Interviewer: The target is a DUF4357 domain-containing protein from Bacilli. Its sequence is: MIVGTLGYRVFVPMVKKVEQDLSDDHSTYLYLKRKTKKSNRTVEAICERTSEGFVVLEGSCVEVIDSPVIPASLQELRKELIEANVIRNGILQEKQLFSSPSYAAAFVLGMNTNGRTDWRDKNGRTLKELEELIDE

The starting nanobody, numbered sequentially like the target, is: QVQLQESGGGLVQAGGSLRLSCAASGITISNARLAWYRQTPGKQRERIAIITASGDTDYVDSVKGRFTISRDDAKNTMYLQMNSLIPEDTAVYYCNLVDFEGPPFSDFWGRGTQVTVSS

Computed backbone of the complex, before any changes:
Amino acid sequence: MIVGTLGYRVFVPMVKKVEQDLSDDHSTYLYLKRKTKKSNRTVEAICERTSEGFVVLEGSCVEVIDSPVIPASLQELRKELIEANVIRNGILQEKQLFSSPSYAAAFVLGMNTNGRTDWRDKNGRTLKELEELIDE
Amino acid sequence: QVQLQESGGGLVQAGGSLRLSCAASGITISNARLAWYRQTPGKQRERIAIITASGDTDYVDSVKGRFTISRDDAKNTMYLQMNSLIPEDTAVYYCNLVDFEGPPFSDFWGRGTQVTVSS
């Protein structure tokens, strides 16, 4: 449980917040790389696991297709972000929070998918693999 | 070990041009996401140009039409051509590489090169 005391001076006493945000850890990062048939484009994205969910980071690719088959809430979000230029040239300009890895994956891929197999930690292990280790 | 080394920075008069280079060693850039960031004192680091492995590019509005990101896979080097420079472009410029060919997946940064645009 995170007590909402991020940036404890004890935890990061000698680092300015701006620099800490850019240089912090990659241990919570998850990576997605998947080639889509619709655009012949490789979608490359990074999200960060947090206590609040899965945060897709700026600079991530977002597959932009007409009429994607994904939940209506994601369709509407993608449309709003495109109109606001937060998704521009297939690239996310501002981070976006999702409640699940599948929503985060569907957001970037423009298709329903199993985010537990799409997102991998830095060592290449899928979320499914990590959860299976915990089931024992 | 992976290293990214920027070069080509320096002092230039407003209206001038510079070309920054980012030479990579210990890793191939051909399938990487590549980007240029810049930082001025007291501000957060800003991504100004990006090129994906698939060749998609994007620029922030403040540099669009003046700056061009490119890559030369044979030289394992990324470039930023900067034209029509203005004093507001004064910053430390960093190259960034994200390796999606992992594992391990990694986010690498250069040490930065200073660009100073005098009026």

Designer: Every structure and binding outcome here comes from computation rather than measurement.

Interviewer: What do T52P and F100L do in the nanobody?

Designer: Predicted binding is far weaker, with no reliable pose. In CDR2, Thr52 only grazes the target, while Phe100 in CDR3 rests against the target's Lys33, Glu44, Ala45 and Ile46. Leucine may cover that surface poorly, or proline may distort CDR2.

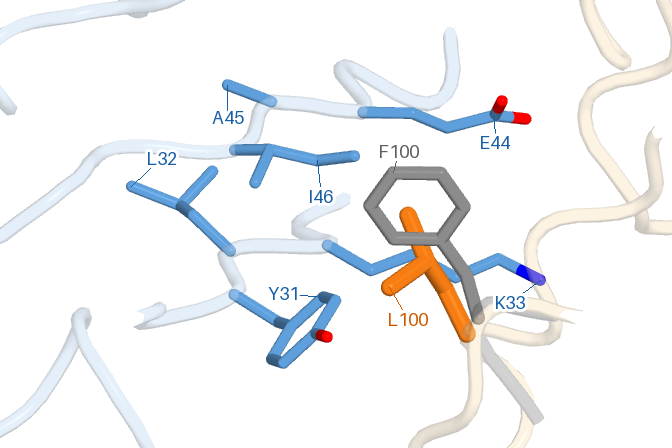
F100L is shown by target Lys33 and Glu44 to Ile46, with the old side chain gray, the new orange and target residues blue. Throughout, dashed lines are the polar contacts of just the one model drawn; the text goes by what most predictions agree on, which may be fewer bonds.

Interviewer: What about R33N with D58T?

Designer: Computed binding goes down sharply, and the placement becomes uncertain. Arg33 in CDR1 makes only light contact, but the binder's Asp58 in CDR2 forms a salt bridge with target Arg88 and hydrogen bonds to Asn89 and Gln93. Uncharged threonine cannot keep that bridge, a plausible cause.

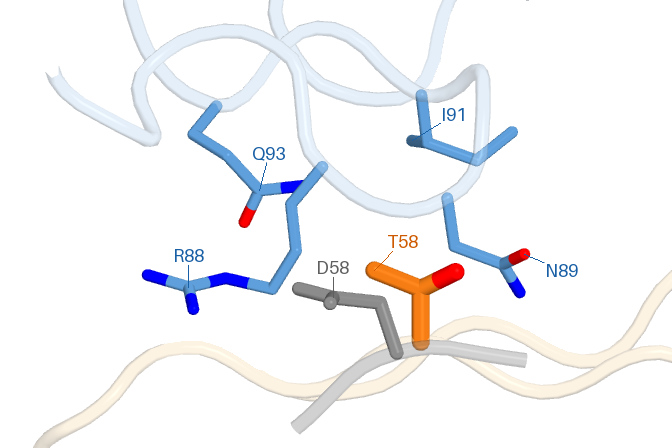
D58T is shown with target Arg88, Asn89 and Gln93.

Interviewer: And D56E with T57I, both in CDR2?

Designer: This mutant is expected to be a stronger binder and becomes the current lead. Glu56 keeps aspartate's salt bridge to target Arg41, and Ile57 brushes target Asn89 as threonine does. These near-identical contacts leave the gain unexplained.

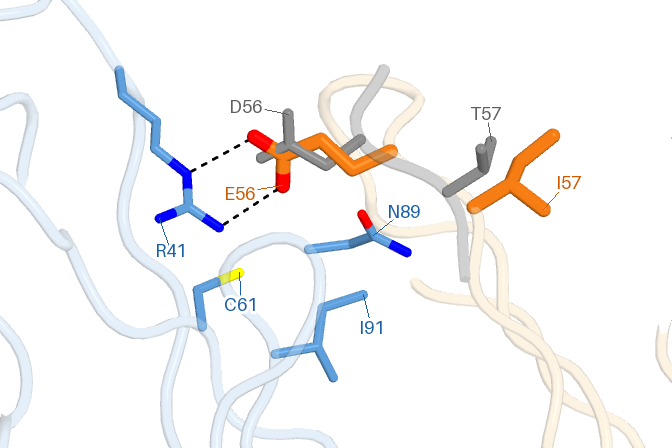
D56E and T57I appear with target Arg41 and Asn89.

Interviewer: How do F100Y and E101L fare in CDR3?

Designer: The prediction scores far below the current lead. Tyr100 still lies against the target, but lacks phenylalanine's contacts with Tyr31 and Ala45. Leu101 gives up glutamate's salt bridge to target Lys33. Either loss could matter.

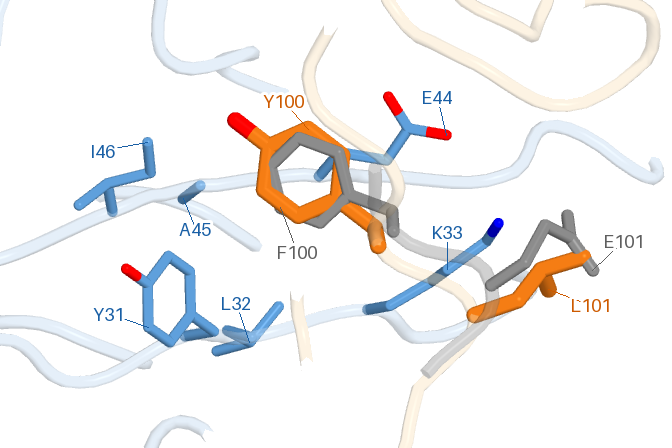
F100Y and E101L appear with target Tyr31, Lys33 and Ala45.

Interviewer: Suppose CDR3 takes F100K and S106M.

Designer: Predicted binding is much weaker, and no dependable pose emerges. Ser106 only skims target Tyr31. I suspect lysine, which replaces a well-packed ring with a positive charge near target Lys33, but methionine may contribute.

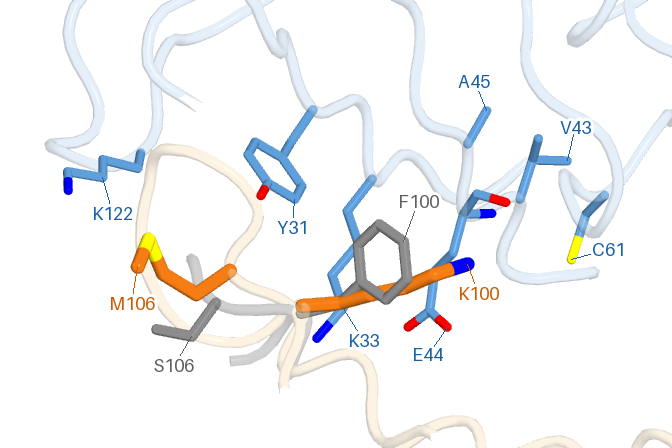
F100K and S106M are overlaid on the earlier pose, with target Tyr31 and Lys33.

Interviewer: What happens with I29V in CDR1 and D99N in CDR3?

Designer: Computed binding goes up, making this the current lead. Neither position touches the target consistently, before or after. Elsewhere, the binder's Arg33 settles against target Gly59, while its Asp107 leaves target His26. The effect may be indirect, through loop shape.

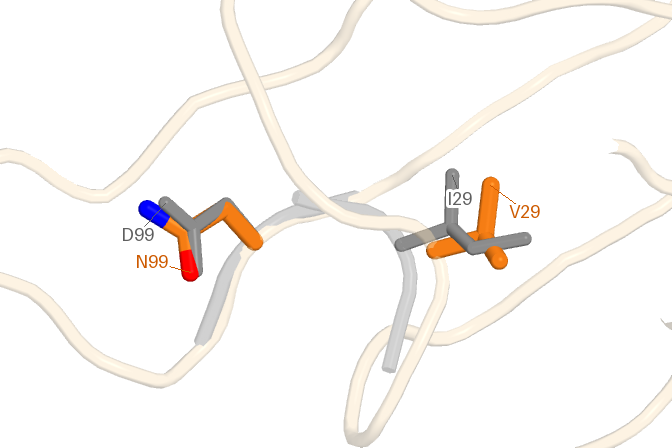
I29V and D99N are shown, with no target residue close enough to draw.

Interviewer: Take V98M with F100Y, in CDR3.

Designer: That is expected to be a far weaker binder. Val98 and Phe100 both sit against target Ile46, and neither replacement does. Met98 meets target Tyr31 instead, while Tyr100 retains Glu44 and Ala45. Uncovering the hydrophobic isoleucine may be costly.

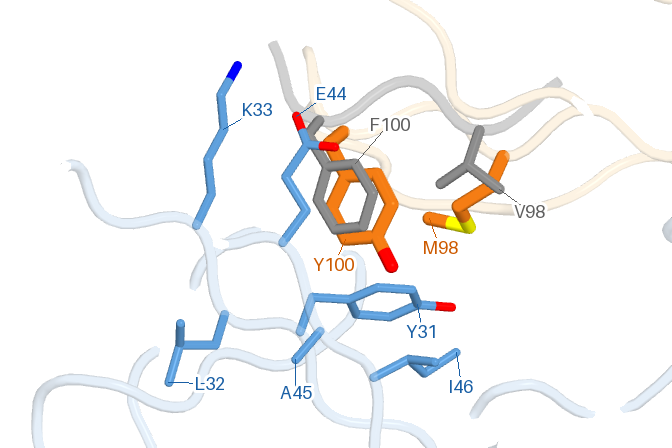
F100Y and V98M appear with target Tyr31, Glu44 and Ile46.

Interviewer: What comes of A53G in CDR2 and F108S in CDR3?

Designer: The mutant scores above the current lead in prediction and replaces it. Where Ala53 only grazes target Glu44, Gly53 hydrogen bonds to it through the backbone. Position 108 has no lasting target contact either way. The new bond may help, though neither mutation is seen alone.

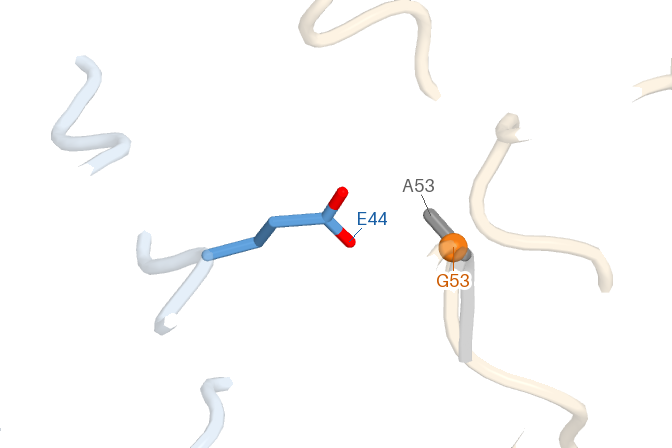
A53G is shown beside target Glu44.

Interviewer: And V98P with S106L, in CDR3?

Designer: Predicted binding is substantially weaker. Pro98 loses valine's contact with target Ile46, and Leu106 loses serine's light touch on target Tyr31. Gly53's hydrogen bond also disappears, so proline may be reshaping more than its own site.

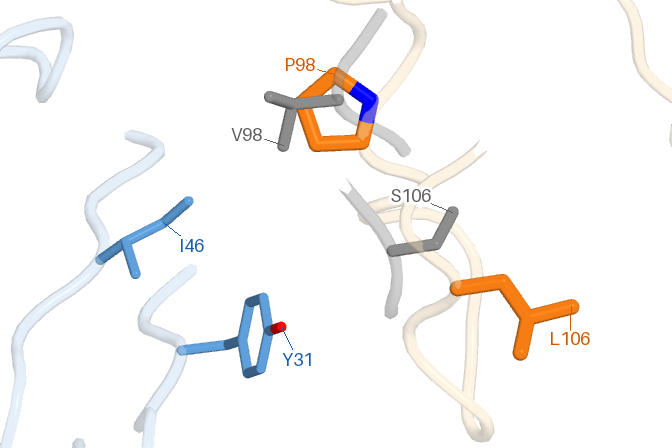
V98P and S106L appear with target Tyr31 and Ile46.

Interviewer: How about I57M and D58L in CDR2?

Designer: Computed binding goes down, and the pose shifts. Met57 brushes target Arg88 instead of Asn89. Leu58 trades aspartate's salt bridge and hydrogen bonds for packing against the target's Glu58, Gly59, Ile91 and Gln93. Framework Tyr37 also loses its hydrogen bond to target Glu58. The packing seems a poor substitute.

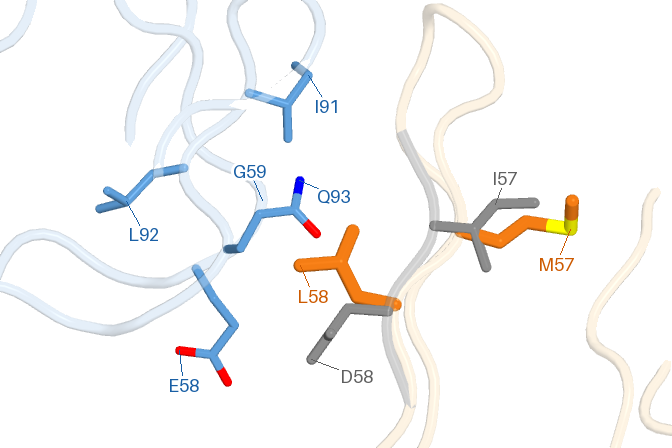
D58L and I57M appear with target Gly59, Ile91 and Gln93, the old binder overlaid on the new pose.

Interviewer: What do I50Q and S54W do in that loop?

Designer: They are expected to make a weaker binder. Ile50 covers target Gly59 and Ile91, whereas polar Gln50 hydrogen bonds to the Gly59 backbone and leaves Ile91. Trp54 presses on target Thr42, which serine only skims. The binder's Arg33 loses its own bond to Gly59, so glutamine may merely displace an existing partner.

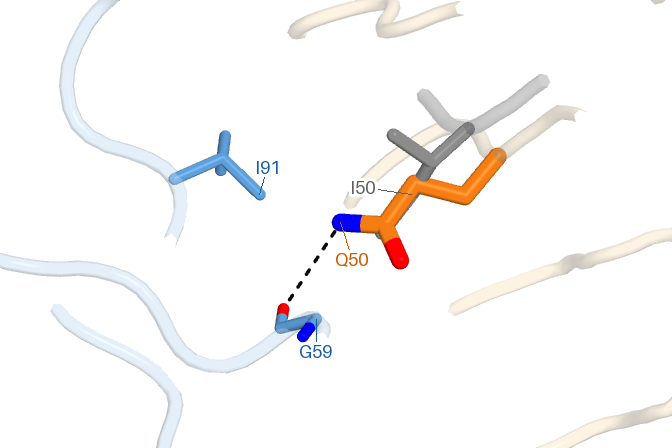
I50Q is shown with target Gly59 and Ile91.

Interviewer: What of D58E with E101L?

Designer: Predicted binding is far weaker, without a trustworthy pose. Leu101 cannot pair with target Lys33. Glutamate preserves the charge at binder position 58, but may be too long for aspartate's bonds to target Arg88, Asn89 and Gln93. The two effects cannot be separated.

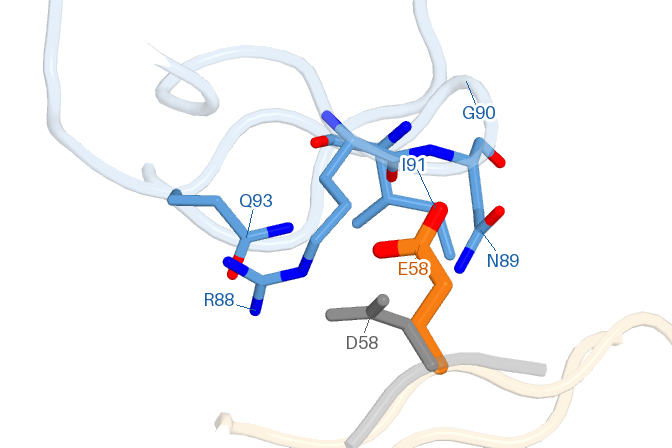
D58E is overlaid on the earlier pose, with target Arg88, Asn89 and Gln93.

Interviewer: And D58N with E101R?

Designer: Computed binding goes down steeply. Both salt bridges vanish: neutral Asn58 only brushes target Arg88, Asn89 and Ile91, and Arg101 scarcely reaches the like-charged target Lys33. That suggests charge matters at one or both positions.

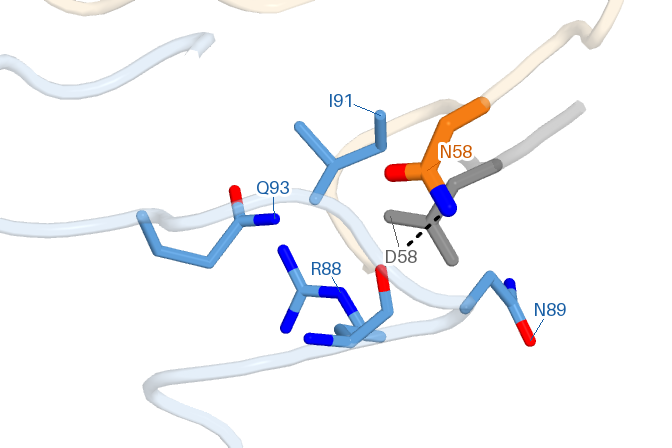
D58N is shown with target Arg88, Asn89 and Ile91.

Interviewer: How do S54Q and S106Y compare?

Designer: Predicted binding is about unchanged, so the current lead stays. Gln54 goes beyond serine's light contact, lying against target Arg41 and Thr42 and hydrogen bonding to the latter's backbone. Tyr106, like serine, just grazes target Tyr31. The added contacts bring no evident gain.

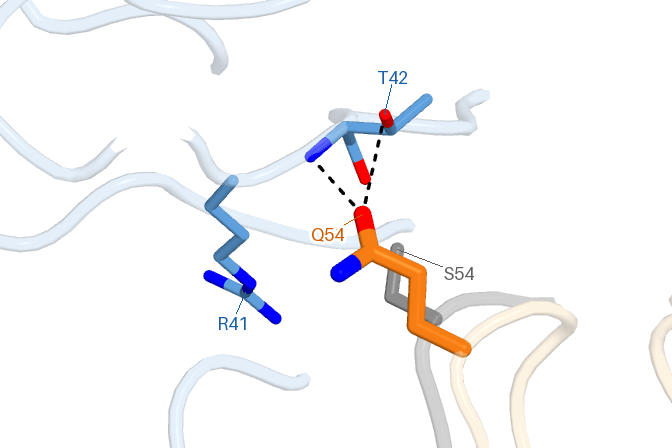
S54Q is shown with target Arg41 and Thr42.

Interviewer: What about G53Y and E56R in CDR2?

Designer: The prediction scores level with the current lead, and neither mutation is kept. Tyr53 retains the backbone bond to target Glu44 and adds packing on Lys33, Thr42 and Glu44. Arg56 replaces the salt bridge to target Arg41 with a like-charge encounter, but pairs with target Glu63 and hydrogen bonds to the Thr42 backbone. Gains and losses may cancel.

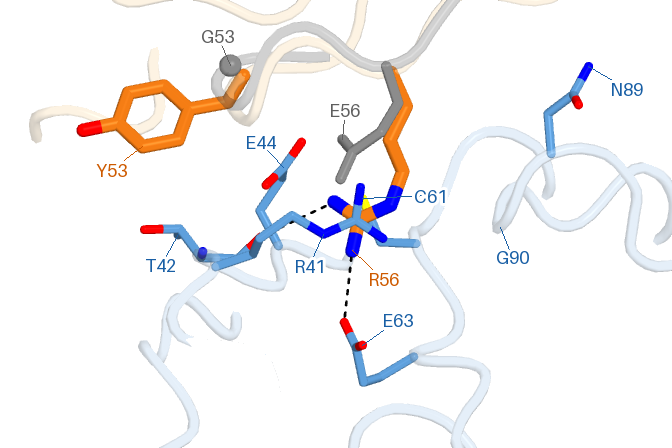
E56R and G53Y appear with target Arg41, Glu44 and Glu63.

Interviewer: Consider P103A with S106Y, in CDR3.

Designer: This mutant is expected to be a much weaker binder, and its pose is unresolved. Pro103 nestles against target Asn123 and Gly124, and probably stiffens the loop. Since Tyr106 is tolerated alongside Gln54, losing the proline is the likelier cause.

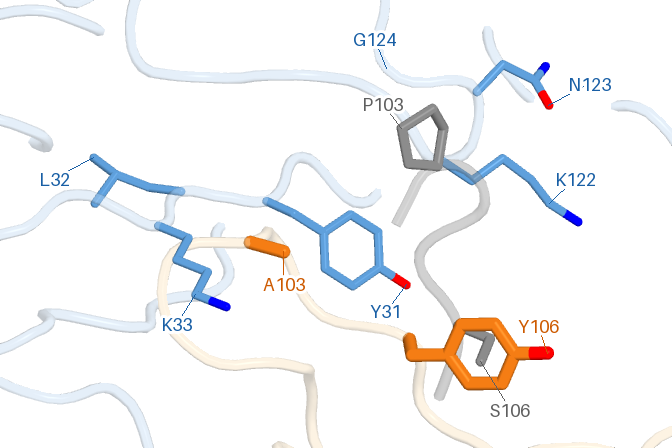
P103A and S106Y are overlaid on the earlier pose, with target Tyr31, Asn123 and Gly124.

Interviewer: And N31E in CDR1 with S106N in CDR3?

Designer: Computed binding goes down a long way, and the nanobody shifts. Both positions lose light contacts, Asn31's with target Glu44 and Ser106's with target Tyr31. The binder's Arg33 and Tyr37 also lose hydrogen bonds. Repulsion between the new glutamate and Glu44 is one possible explanation.

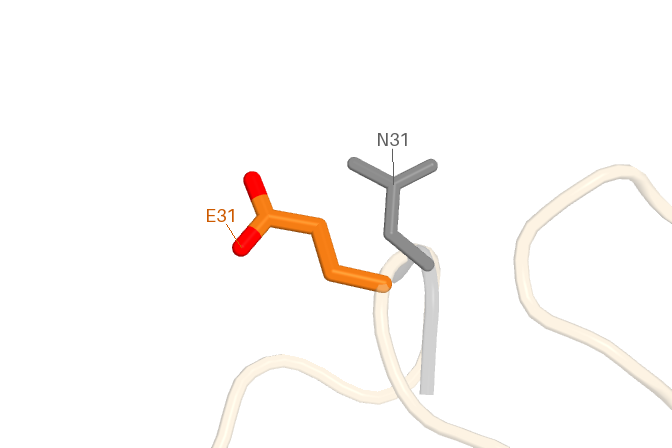
N31E is shown with the old binder overlaid on the new pose and no target residue close enough to draw.

Interviewer: Which design comes out best overall?

Designer: The one carrying I29V, A53G, D56E, T57I, D99N and F108S. Its predicted binding is far stronger than the starting nanobody's, with a confidently modelled interface.

Its sequence is: QVQLQESGGGLVQAGGSLRLSCAASGITVSNARLAWYRQTPGKQRERIAIITGSGEIDYVDSVKGRFTISRDDAKNTMYLQMNSLIPEDTAVYYCNLVNFEGPPFSDSWGRGTQVTVSS

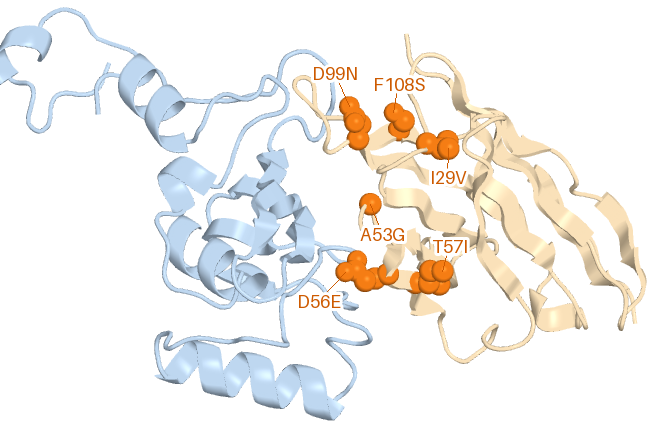
The final complex shows the target in pale blue, the binder in pale orange and side chains changed from the start as orange spheres.

Interviewer: What does this target want from a binder?

Designer: The predictions favor acidic Asp58 facing target Arg88 and Glu101 facing target Lys33. They favor hydrophobic cover from Val98 and Phe100 over target Ile46, and from Ile50 over target Gly59 and Ile91. Pro103 and aromatic Phe105 hold the target loop around Lys122 to Gly124, while framework Tyr37 and Arg47 offer target Glu58 a hydrogen bond and a salt bridge, though those two and Phe105 are never varied.

Binder positions 53, 54 and 56 look more accommodating, with a backbone bond from 53 to target Glu44 worth preserving. Because mutations come in pairs, individual preferences remain inferences. Still, the predictions argue against replacing Asp58 or Phe100, even with close relatives, removing Glu101's negative charge or Pro103's ring, and giving up hydrophobic packing at 50 or 98.